# Reshaping a nanobody against archaeal Gar1

The starting design was a 115-residue nanobody, modelled with all three CDR loops and part of its framework against the strands of its target, the H/ACA RNA-protein complex protein Gar1 from a Thermoplasmatota archaeon. Every structure and binding outcome here was predicted by computer, and none was measured.

Target sequence: MKIEGKIETISDHEEIIARFLKLPQIGASVFDNKKKFIGEVGWIFGPVENPYVEIKLNIDSKKRLTMMREKIYVEEI

Starting nanobody: EVQLVESGGGLVQAGESLRLSCAASGSIAGADWVGWYRQPPGKQREGVAAIDDEGTLTYAESVKGRFAISKANAKNTVYLQMNSLRPEDTAVYYCKVLLRGRIYWGQGTQVTVSS

Modelled complex:
């Protein structure tokens, strides 16, 4: 089962901030809409039902710049 | 454009308290969230505390019960009350604000806790 998130803003420190539809696990693998691994869940804050999630990206800066407002996914256990 | 300036850091003994302030050059009343982060010596920066625009509070597990974040919109200031300080709280502390789709960072203030 997959938890859907949407990228809200992109940080210049290899991080993005996304809003998720429910709480993902810290350290979980994050995938783009083509099922490619893009990074890991870092710090989570805000409301449980619609959290802000920091994601440490493992992709180059060009790809990061094009990801704004894109949907991303984390697998739920 | 908003500038953030932290103050209130210093050298203290374990068990003591400090209050950090983050003064904003403009209104932060419309911020989606405000937060405090810290970078301990030789380690990556980590989240400490955050408050969102609905008042939802989040704390790192290592600081729960000891630290309190607050926001005074009338003063354009974010605070971090740090009680029962421990040597492992030693770090540069930064405030961070998400406002109108942009992230703003402060320059940081050093907190050193001796045993």
């Amino acid at each position: 089962m997959k938890i859907e998130g949407k990228i809200e803003t992109i940080s210049d420190h290899e991080e993005i901030i996304a809003r998720f539809l429910k709480l993902p696990q810290i350290g979980a693998s994050v995938f783009d809409n083509k099922k490619k691994f893009i990074g890991e869940v870092g710090w989570i804050f805000g409301p449980v039902e619609n959290p802000y999630v920091e994601i440490k990206l493992n992709i180059d800066s060009k790809k990061r710049l094009t990801m704004m407002r894109e949907k991303i996914y984390v697998e739920e256990i | 454009e908003v500038q953030l300036v932290e103050s209130g850091g210093g050298l203290v003994q374990a068990g003591e308290s400090l209050r950090l302030s983050c003064a904003a050059s403009g209104s932060i009343a419309g911020a989606d969230w405000v937060g405090w982060y810290r970078q301990p010596p030789g380690k990556q920066r980590e989240g400490v505390a955050a408050i969102d625009d609905e008042g939802t509070l989040t704390y790192a597990e290592s600081v729960k019960g000891r630290f309190a974040i607050s926001k005074a919109n009338a003063k354009n200031t974010v605070y971090l009350q740090m009680n029962s300080l421990r040597p492992e709280d030693t770090a540069v502390y930064y405030c961070k604000v998400l406002l109108r789709g942009r992230i703003y960072w402060g320059q940081g203030t050093q907190v050193t806790v001796s045993s």

Residues are numbered sequentially along each chain, without an antibody numbering scheme. The binder's Trp33, in CDR1, lay on the target's Ile17, Phe45 and Tyr52. In CDR2, Ala50 rested on the target's Trp43 and Phe45, Thr56 covered its Gly46 and Pro47, and Thr58 touched Phe45 while hydrogen bonding to the Gly46 backbone.

The framework's Tyr37 leaned on the target's Trp43 and hydrogen bonded to its Glu54, while the binder's Gln44 hydrogen bonded to the target's Lys56. In CDR3, Lys96 formed a salt bridge with Glu54, and Leu98, Gly101 and Ile103 gathered around the target's Thr9. Each round applied substitutions to the running best, initially this design.

## CDR3 at Thr9 and CDR2 at Phe45

In round 1, the sequence containing L98Y + I103H was predicted to bind much more loosely. The binder's Leu98 and Ile103 had both rested on the target's Thr9, with Ile103 also reaching Ser11. The variant had no reliable pose, but more polar rings may have fitted poorly where aliphatic side chains had been.

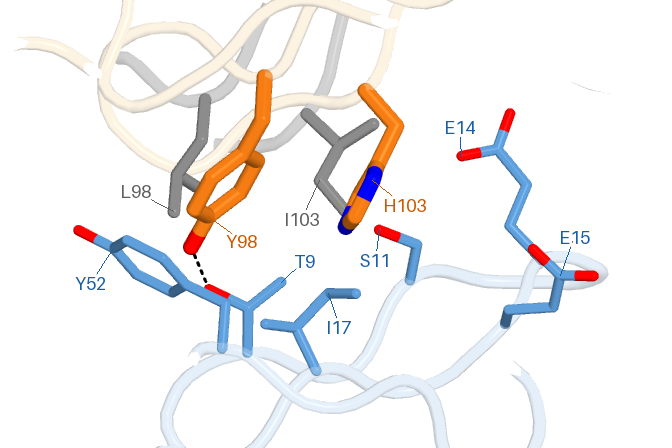
L98Y + I103H near the target's Thr9 and Ser11, with old side chains in gray, new ones in orange and target residues in blue. In every panel, a dashed line is a polar contact in that particular model; a bond that most other predictions lack is treated as absent in the text.

Following D52P + L98P in round 2, the complex showed impaired predicted binding. The binder's Asp52 had only grazed the target's Gly46, Pro47 and Tyr52. No dependable pose emerged, though proline restricts the backbone and could have distorted either loop.

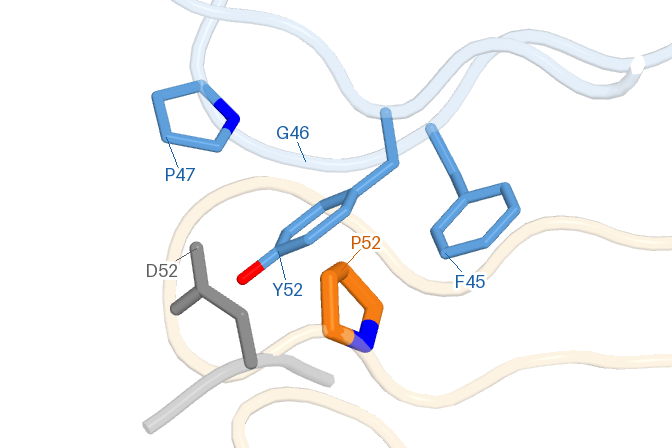
D52P beside the target's Gly46, Pro47 and Tyr52.

For the D52S + T58Y variant in round 3, predicted affinity fell sharply. The binder's Thr58 had combined contact with the target's Phe45 and a hydrogen bond to its Gly46 backbone. A long tyrosine might struggle to do both, although the variant could not be placed with confidence.

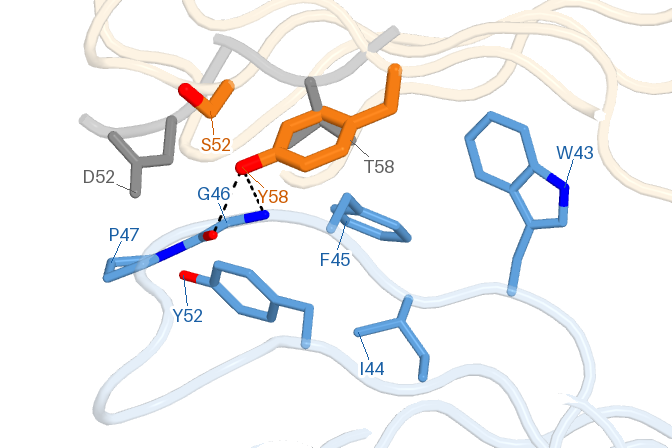
D52S + T58Y near the target's Phe45, Gly46 and Pro47.

Where T56Q + T58L + I103M was made, in round 4, computed affinity dropped steeply, again without a trustworthy pose. Both CDR2 threonines had sat against the target's stretch from Phe45 to Pro47. Leucine has no hydroxyl to offer there, and all three replacements gave up compact, β-branched shapes.

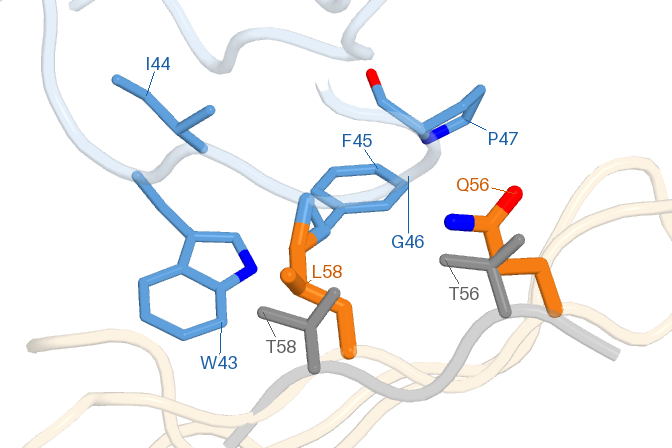
T56Q + T58L along the target's Phe45, Gly46 and Pro47.

## CDR1 and the aromatic patch

In round 5, the D32S + W33Y + D53S variant's predicted engagement with the target intensified, and it became the running best. The binder's Tyr33 kept the target's Phe45 and Tyr52 but lost Ile17. Ser32 brushed Tyr52 as the aspartate had, and position 53 still had no steady partner. The contacts did not explain the gain, though shedding negative charge may have suited a surface bearing several glutamates.

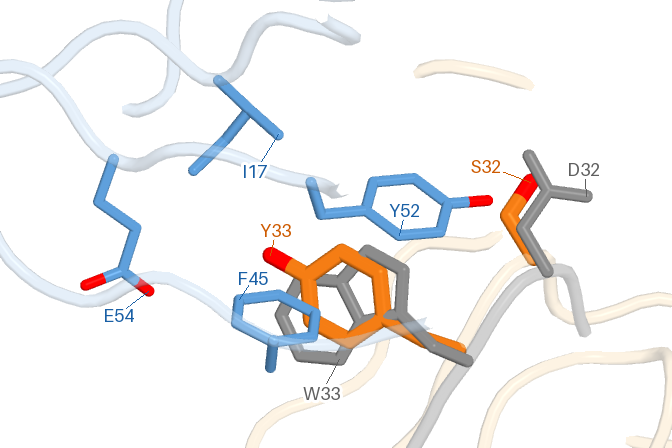
D32S + W33Y by the target's Ile17, Phe45 and Tyr52.

The sequence containing Y33F + I103L, in round 6, was predicted to bind about as tightly, so the running best stayed. The binder's Phe33 added the target's Ile17 to the tyrosine's partners, and Leu103 matched isoleucine's contacts with Thr9, Ser11 and Ile17. The tyrosine hydroxyl seemed dispensable here.

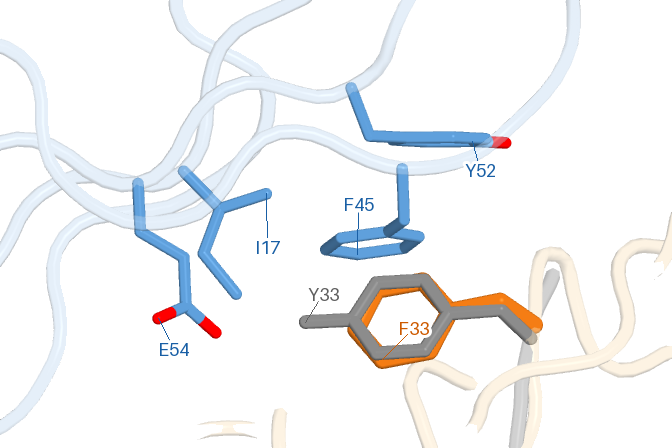
Y33F among the target's Ile17, Phe45 and Tyr52.

Following S32M + K96I + L98F in round 7, modelled binding was severely impaired. The binder's Met32 and Phe98 both gained contact with the target's Tyr52, and its Trp105 reached His13. However, Ile96 could not keep the salt bridge to the target's Glu54, and the binder's Thr56 left Pro47. The added hydrophobic contact apparently did not compensate.

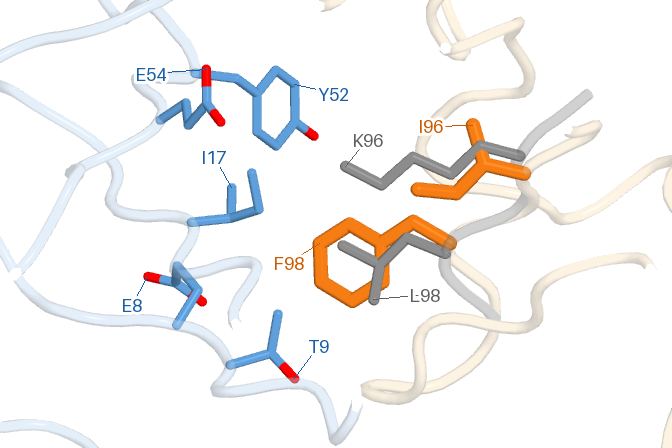
K96I + L98F near the target's Thr9, Tyr52 and Glu54.

For Y33L + A50W + T58L in round 8, predicted affinity fell far below the running best. All three binder positions had touched the target's Phase of aromatic side chains at Phe45. No convincing pose remained, but tryptophan may have crowded the space that little Ala50 had occupied against Trp43 and Phe45.

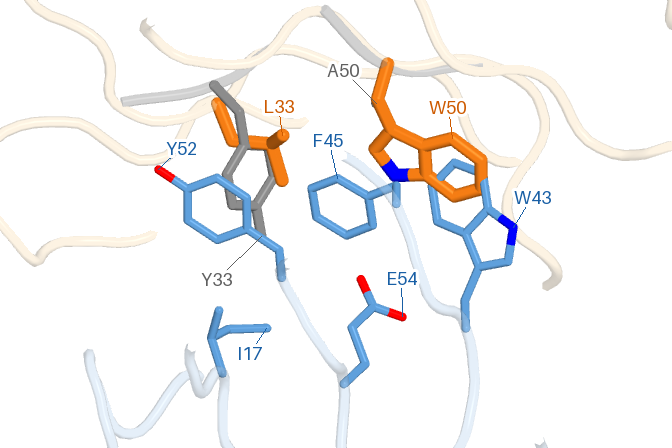
Y33L + A50W laid onto the earlier design's pose, near the target's Trp43, Phe45 and Tyr52.

## The CDR3 tip and the target's glutamates

Where D52N + T56M + G101R was made, in round 9, predicted affinity slipped. The binder's Asn52 and Met56 kept their predecessors' contacts. Arg101 traded glycine's backbone bond with the target's Thr9 for contact with Glu8 and Ile10 and hydrogen bonds to the Ile10 and Met68 backbones. It also approached the target's Arg69, and repulsion in this pose may have offset those additions.

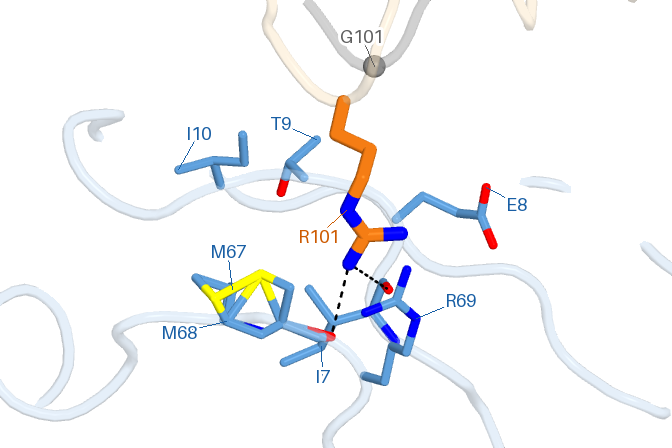
G101R beside the target's Glu8, Ile10, Met68 and Arg69.

In round 10, the Y33F + A50L + K96R variant's modelled engagement faded. The binder's Arg96 bridged to the target's Glu15 as well as Glu54, and Leu50 still met Trp43 and Phe45. But Phe33 sat on Ile17 and Phe45 without Tyr52, and Gly101 switched its backbone bond from Thr9 to Ile10. The larger side chains may have nudged the binder out of its fit.

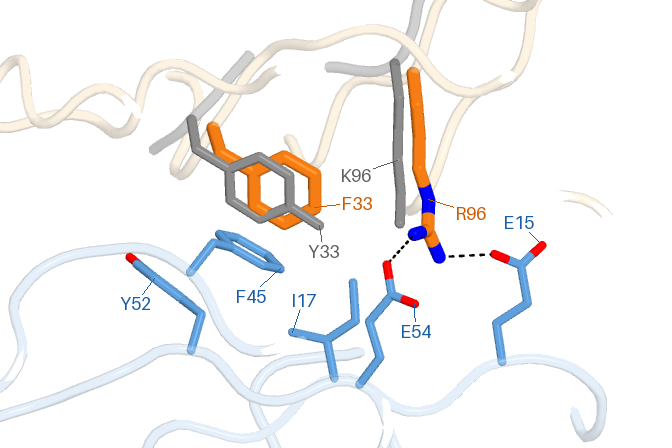
Y33F + K96R near the target's Glu15, Phe45 and Glu54.

The sequence containing K96N + G101R, in round 11, was predicted to bind more tightly and became the running best. The binder's Asn96 had no steady contact, and Tyr37 also let go of the target's Glu54, while the framework's Arg45 found a salt bridge with Glu15. Arg101 lay against the target's Glu8 and Ile10 and hydrogen bonded to both backbones, this time without a close approach to Arg69. These contacts plausibly outweighed the loss at Glu54.

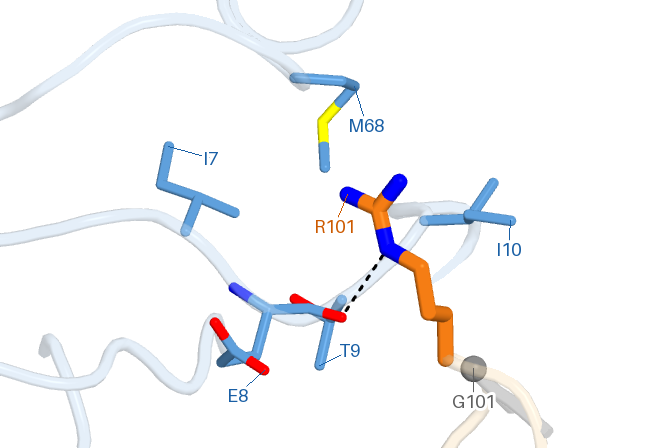
G101R against the target's Glu8, Thr9 and Ile10.

## The loops around Tyr52 and Ile10

Following Y33D + T58R + I103L in round 12, predicted binding was heavily impaired, with no credible pose. The binder's Tyr33 had covered the target's Ile17, Phe45 and Tyr52, an unpromising environment for a charged aspartate. Arginine was also much longer than the threonine that had fitted beside the target's Gly46.

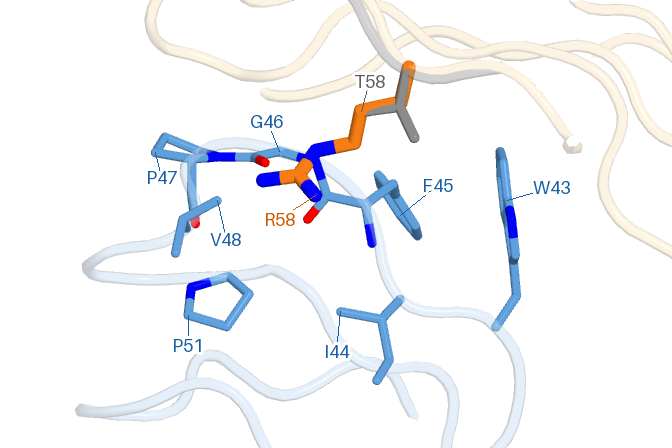
T58R laid onto the earlier design's pose, by the target's Phe45, Gly46 and Pro47.

For S32T + Y33F + R101G in round 13, computed affinity fell. The binder's Thr32 stayed on the target's Tyr52, but Phe33 lost it. Gly101 kept the backbone bond to Ile10 while giving up arginine's other contacts with Glu8 and Ile10, suggesting that the side chain had been useful.

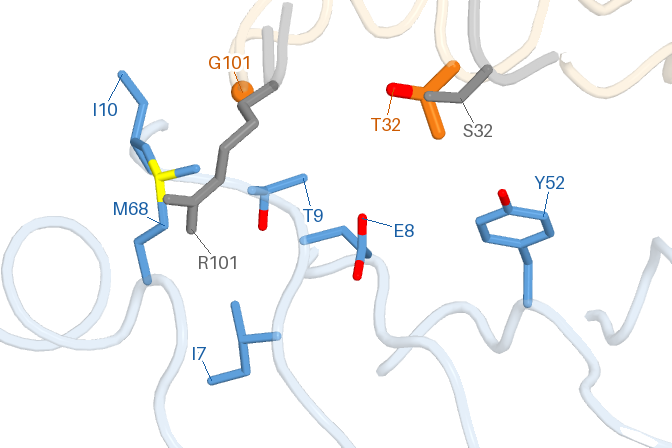
S32T + R101G near the target's Glu8, Ile10 and Tyr52.

Where S32D + Y33W + R101G was made, in round 14, predicted affinity plunged. This restored three starting residues while keeping Asn96, leaving the binder without either Lys96 or Arg101 to face the target's glutamates. That may have mattered, but no pose was firm enough to tell.

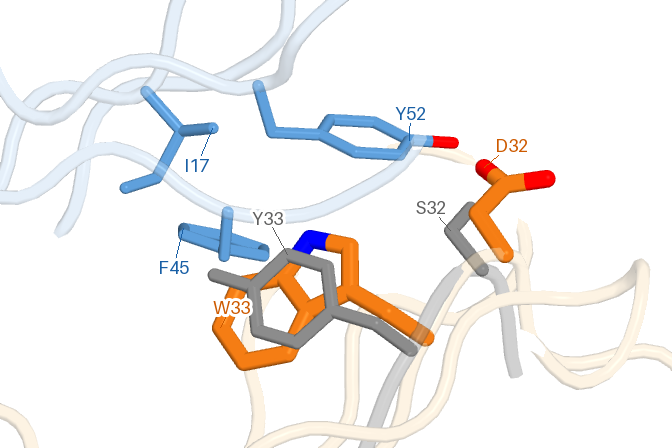
S32D + Y33W by the target's Ile17, Phe45 and Tyr52.

In round 15, the D52N + L98A + I103T variant's predicted engagement faded markedly, and its placement was uncertain. The binder's Ile103 had rested on the target's Thr9, while Leu98 only skimmed Glu8, Thr9 and Tyr52. Shrinking both may have removed hydrophobic cover or support for CDR3 itself.

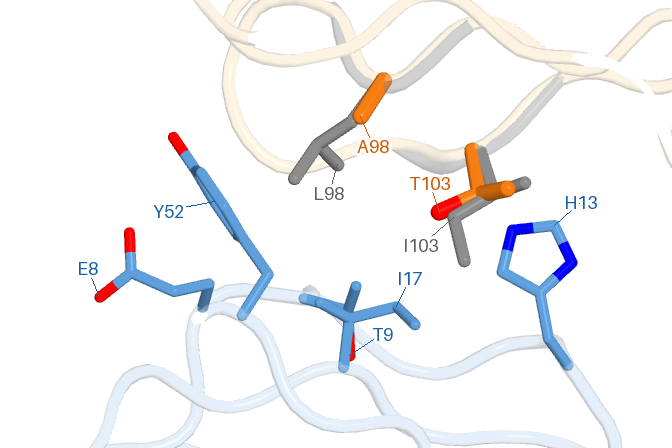
L98A + I103T laid onto the earlier design's pose, near the target's Glu8, Thr9 and Tyr52.

The sequence containing S32N + R101Q + R102L, in round 16, was predicted to bind more loosely. The binder's Asn32 stayed on the target's Tyr52. Gln101 held Ile10 and hydrogen bonded to Arg69 but lost Glu8, while Leu102 merely grazed Ile10, replacing an arginine with no steady partner. Removing positive charge near Glu8 may have been the cost.

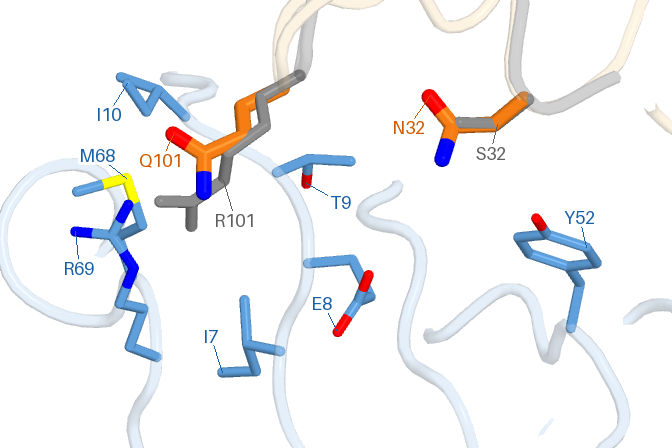
S32N + R101Q near the target's Glu8, Ile10, Tyr52 and Arg69.

## From the Gly46 loop to Glu54

Following T56H + T58D + R101P in round 17, modelled binding was greatly impaired. The binder's His56 lost the target's Pro47, while Asp58 kept threonine's contacts. Pro101 retained the Ile10 backbone bond and touched Met68 but left Glu8, which paired with the binder's Arg100 instead. These modest shifts hardly explained so large a drop, though a charge beside the target's Phe45 may have been unfavorable.

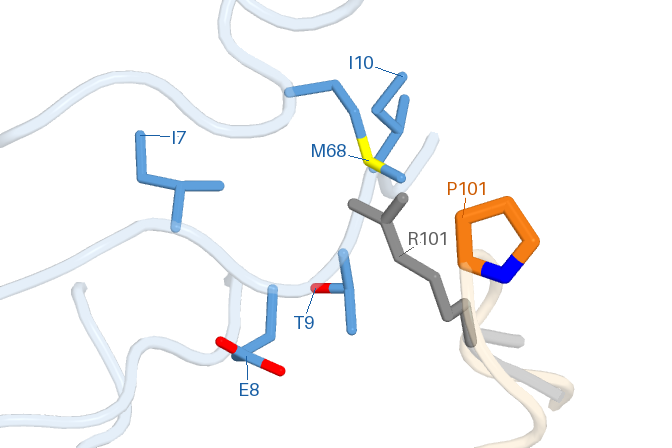
R101P near the target's Glu8, Ile10 and Met68.

For Y33F + N96K + I103V in round 18, predicted affinity rose, giving a new running best. The binder's Phe33 kept the target's Ile17, Phe45 and Tyr52, and Val103 sat on Ser11 instead of Thr9. Lys96 formed salt bridges with both Glu15 and Glu54, and Tyr37 regained Glu54. The binder's Arg45 released Glu15, Ser32 eased off Tyr52, and Arg101's backbone bond moved from Ile10 to Thr9. The rebuilt polar network was a plausible source of the gain, though no substitution was tested alone.

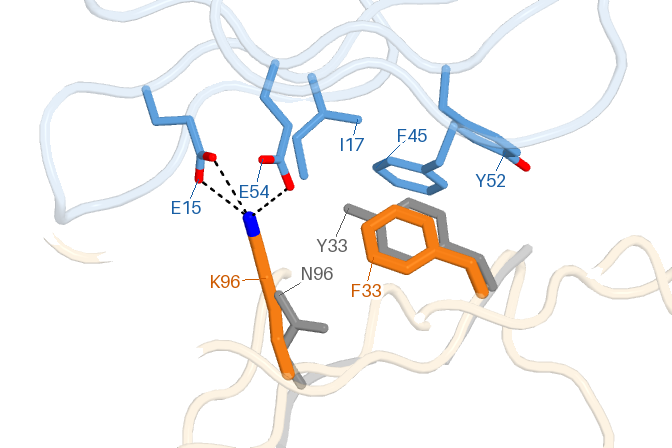
Y33F + N96K by the target's Glu15, Phe45, Tyr52 and Glu54.

Where A50R + T58A + L98V was made, in round 19, expected affinity dropped sharply and no reliable pose was found. Arginine brought bulk and charge to alanine's spot on the target's Trp43 and Phe45. Ala58 had no hydroxyl for the Gly46 backbone, and Val98 had less reach toward Thr9.

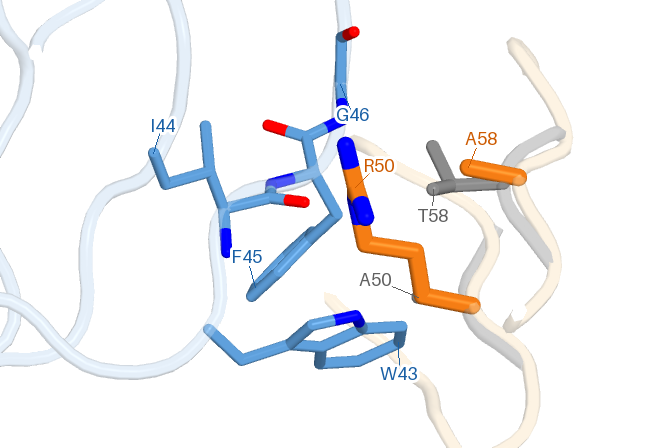
A50R + T58A laid onto the earlier design's pose, against the target's Trp43, Phe45 and Gly46.

## The whole interface

The best design overall came from round 18 and carried D32S + W33F + D53S + G101R + I103V relative to the start. It was predicted to bind far better than the starting nanobody, with moderate confidence in the modelled interface.

Final nanobody: EVQLVESGGGLVQAGESLRLSCAASGSIAGASFVGWYRQPPGKQREGVAAIDSEGTLTYAESVKGRFAISKANAKNTVYLQMNSLRPEDTAVYYCKVLLRRRVYWGQGTQVTVSS

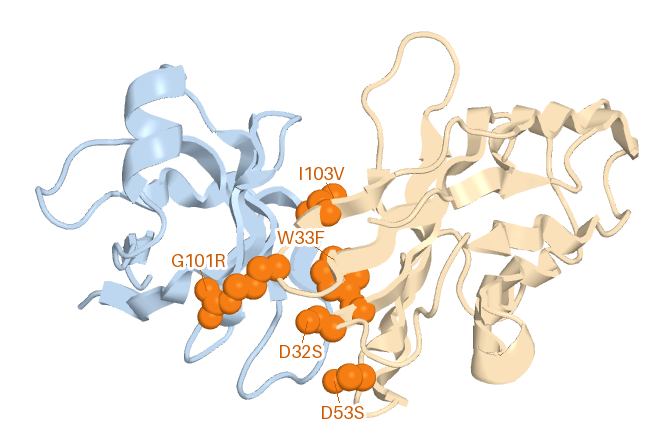
The final complex, with the target in pale blue, the binder in pale orange and side chains that differ from the start as orange spheres.

Because substitutions always came in groups, the preferences at single positions remained inferences. The predictions favored an aromatic ring at binder position 33, either phenylalanine or tyrosine, over the target's Ile17, Phe45 and Tyr52, with serines at binder positions 32 and 53. In CDR2 they favored a small Ala50 against the target's Trp43 and Phe45, and threonines at 56 and 58 along its Gly46 and Pro47.

On the polar side, the best design paired Lys96 and Tyr37 with the target's Glu54, and Gln44 with its Lys56. Lys96 also reached Glu15, although asparagine was workable there alongside Arg101. Around the target's Thr9 and Ser11, the predictions favored leucine at binder position 98, arginine at 101 and a branched aliphatic residue at 103.

The changes to avoid were bulk at binder position 50, a small or acidic replacement for the ring at 33, and the loss of Asp52, Thr56, Thr58 or Leu98. Every variant containing one of those was predicted to bind worse, even when it made new contacts.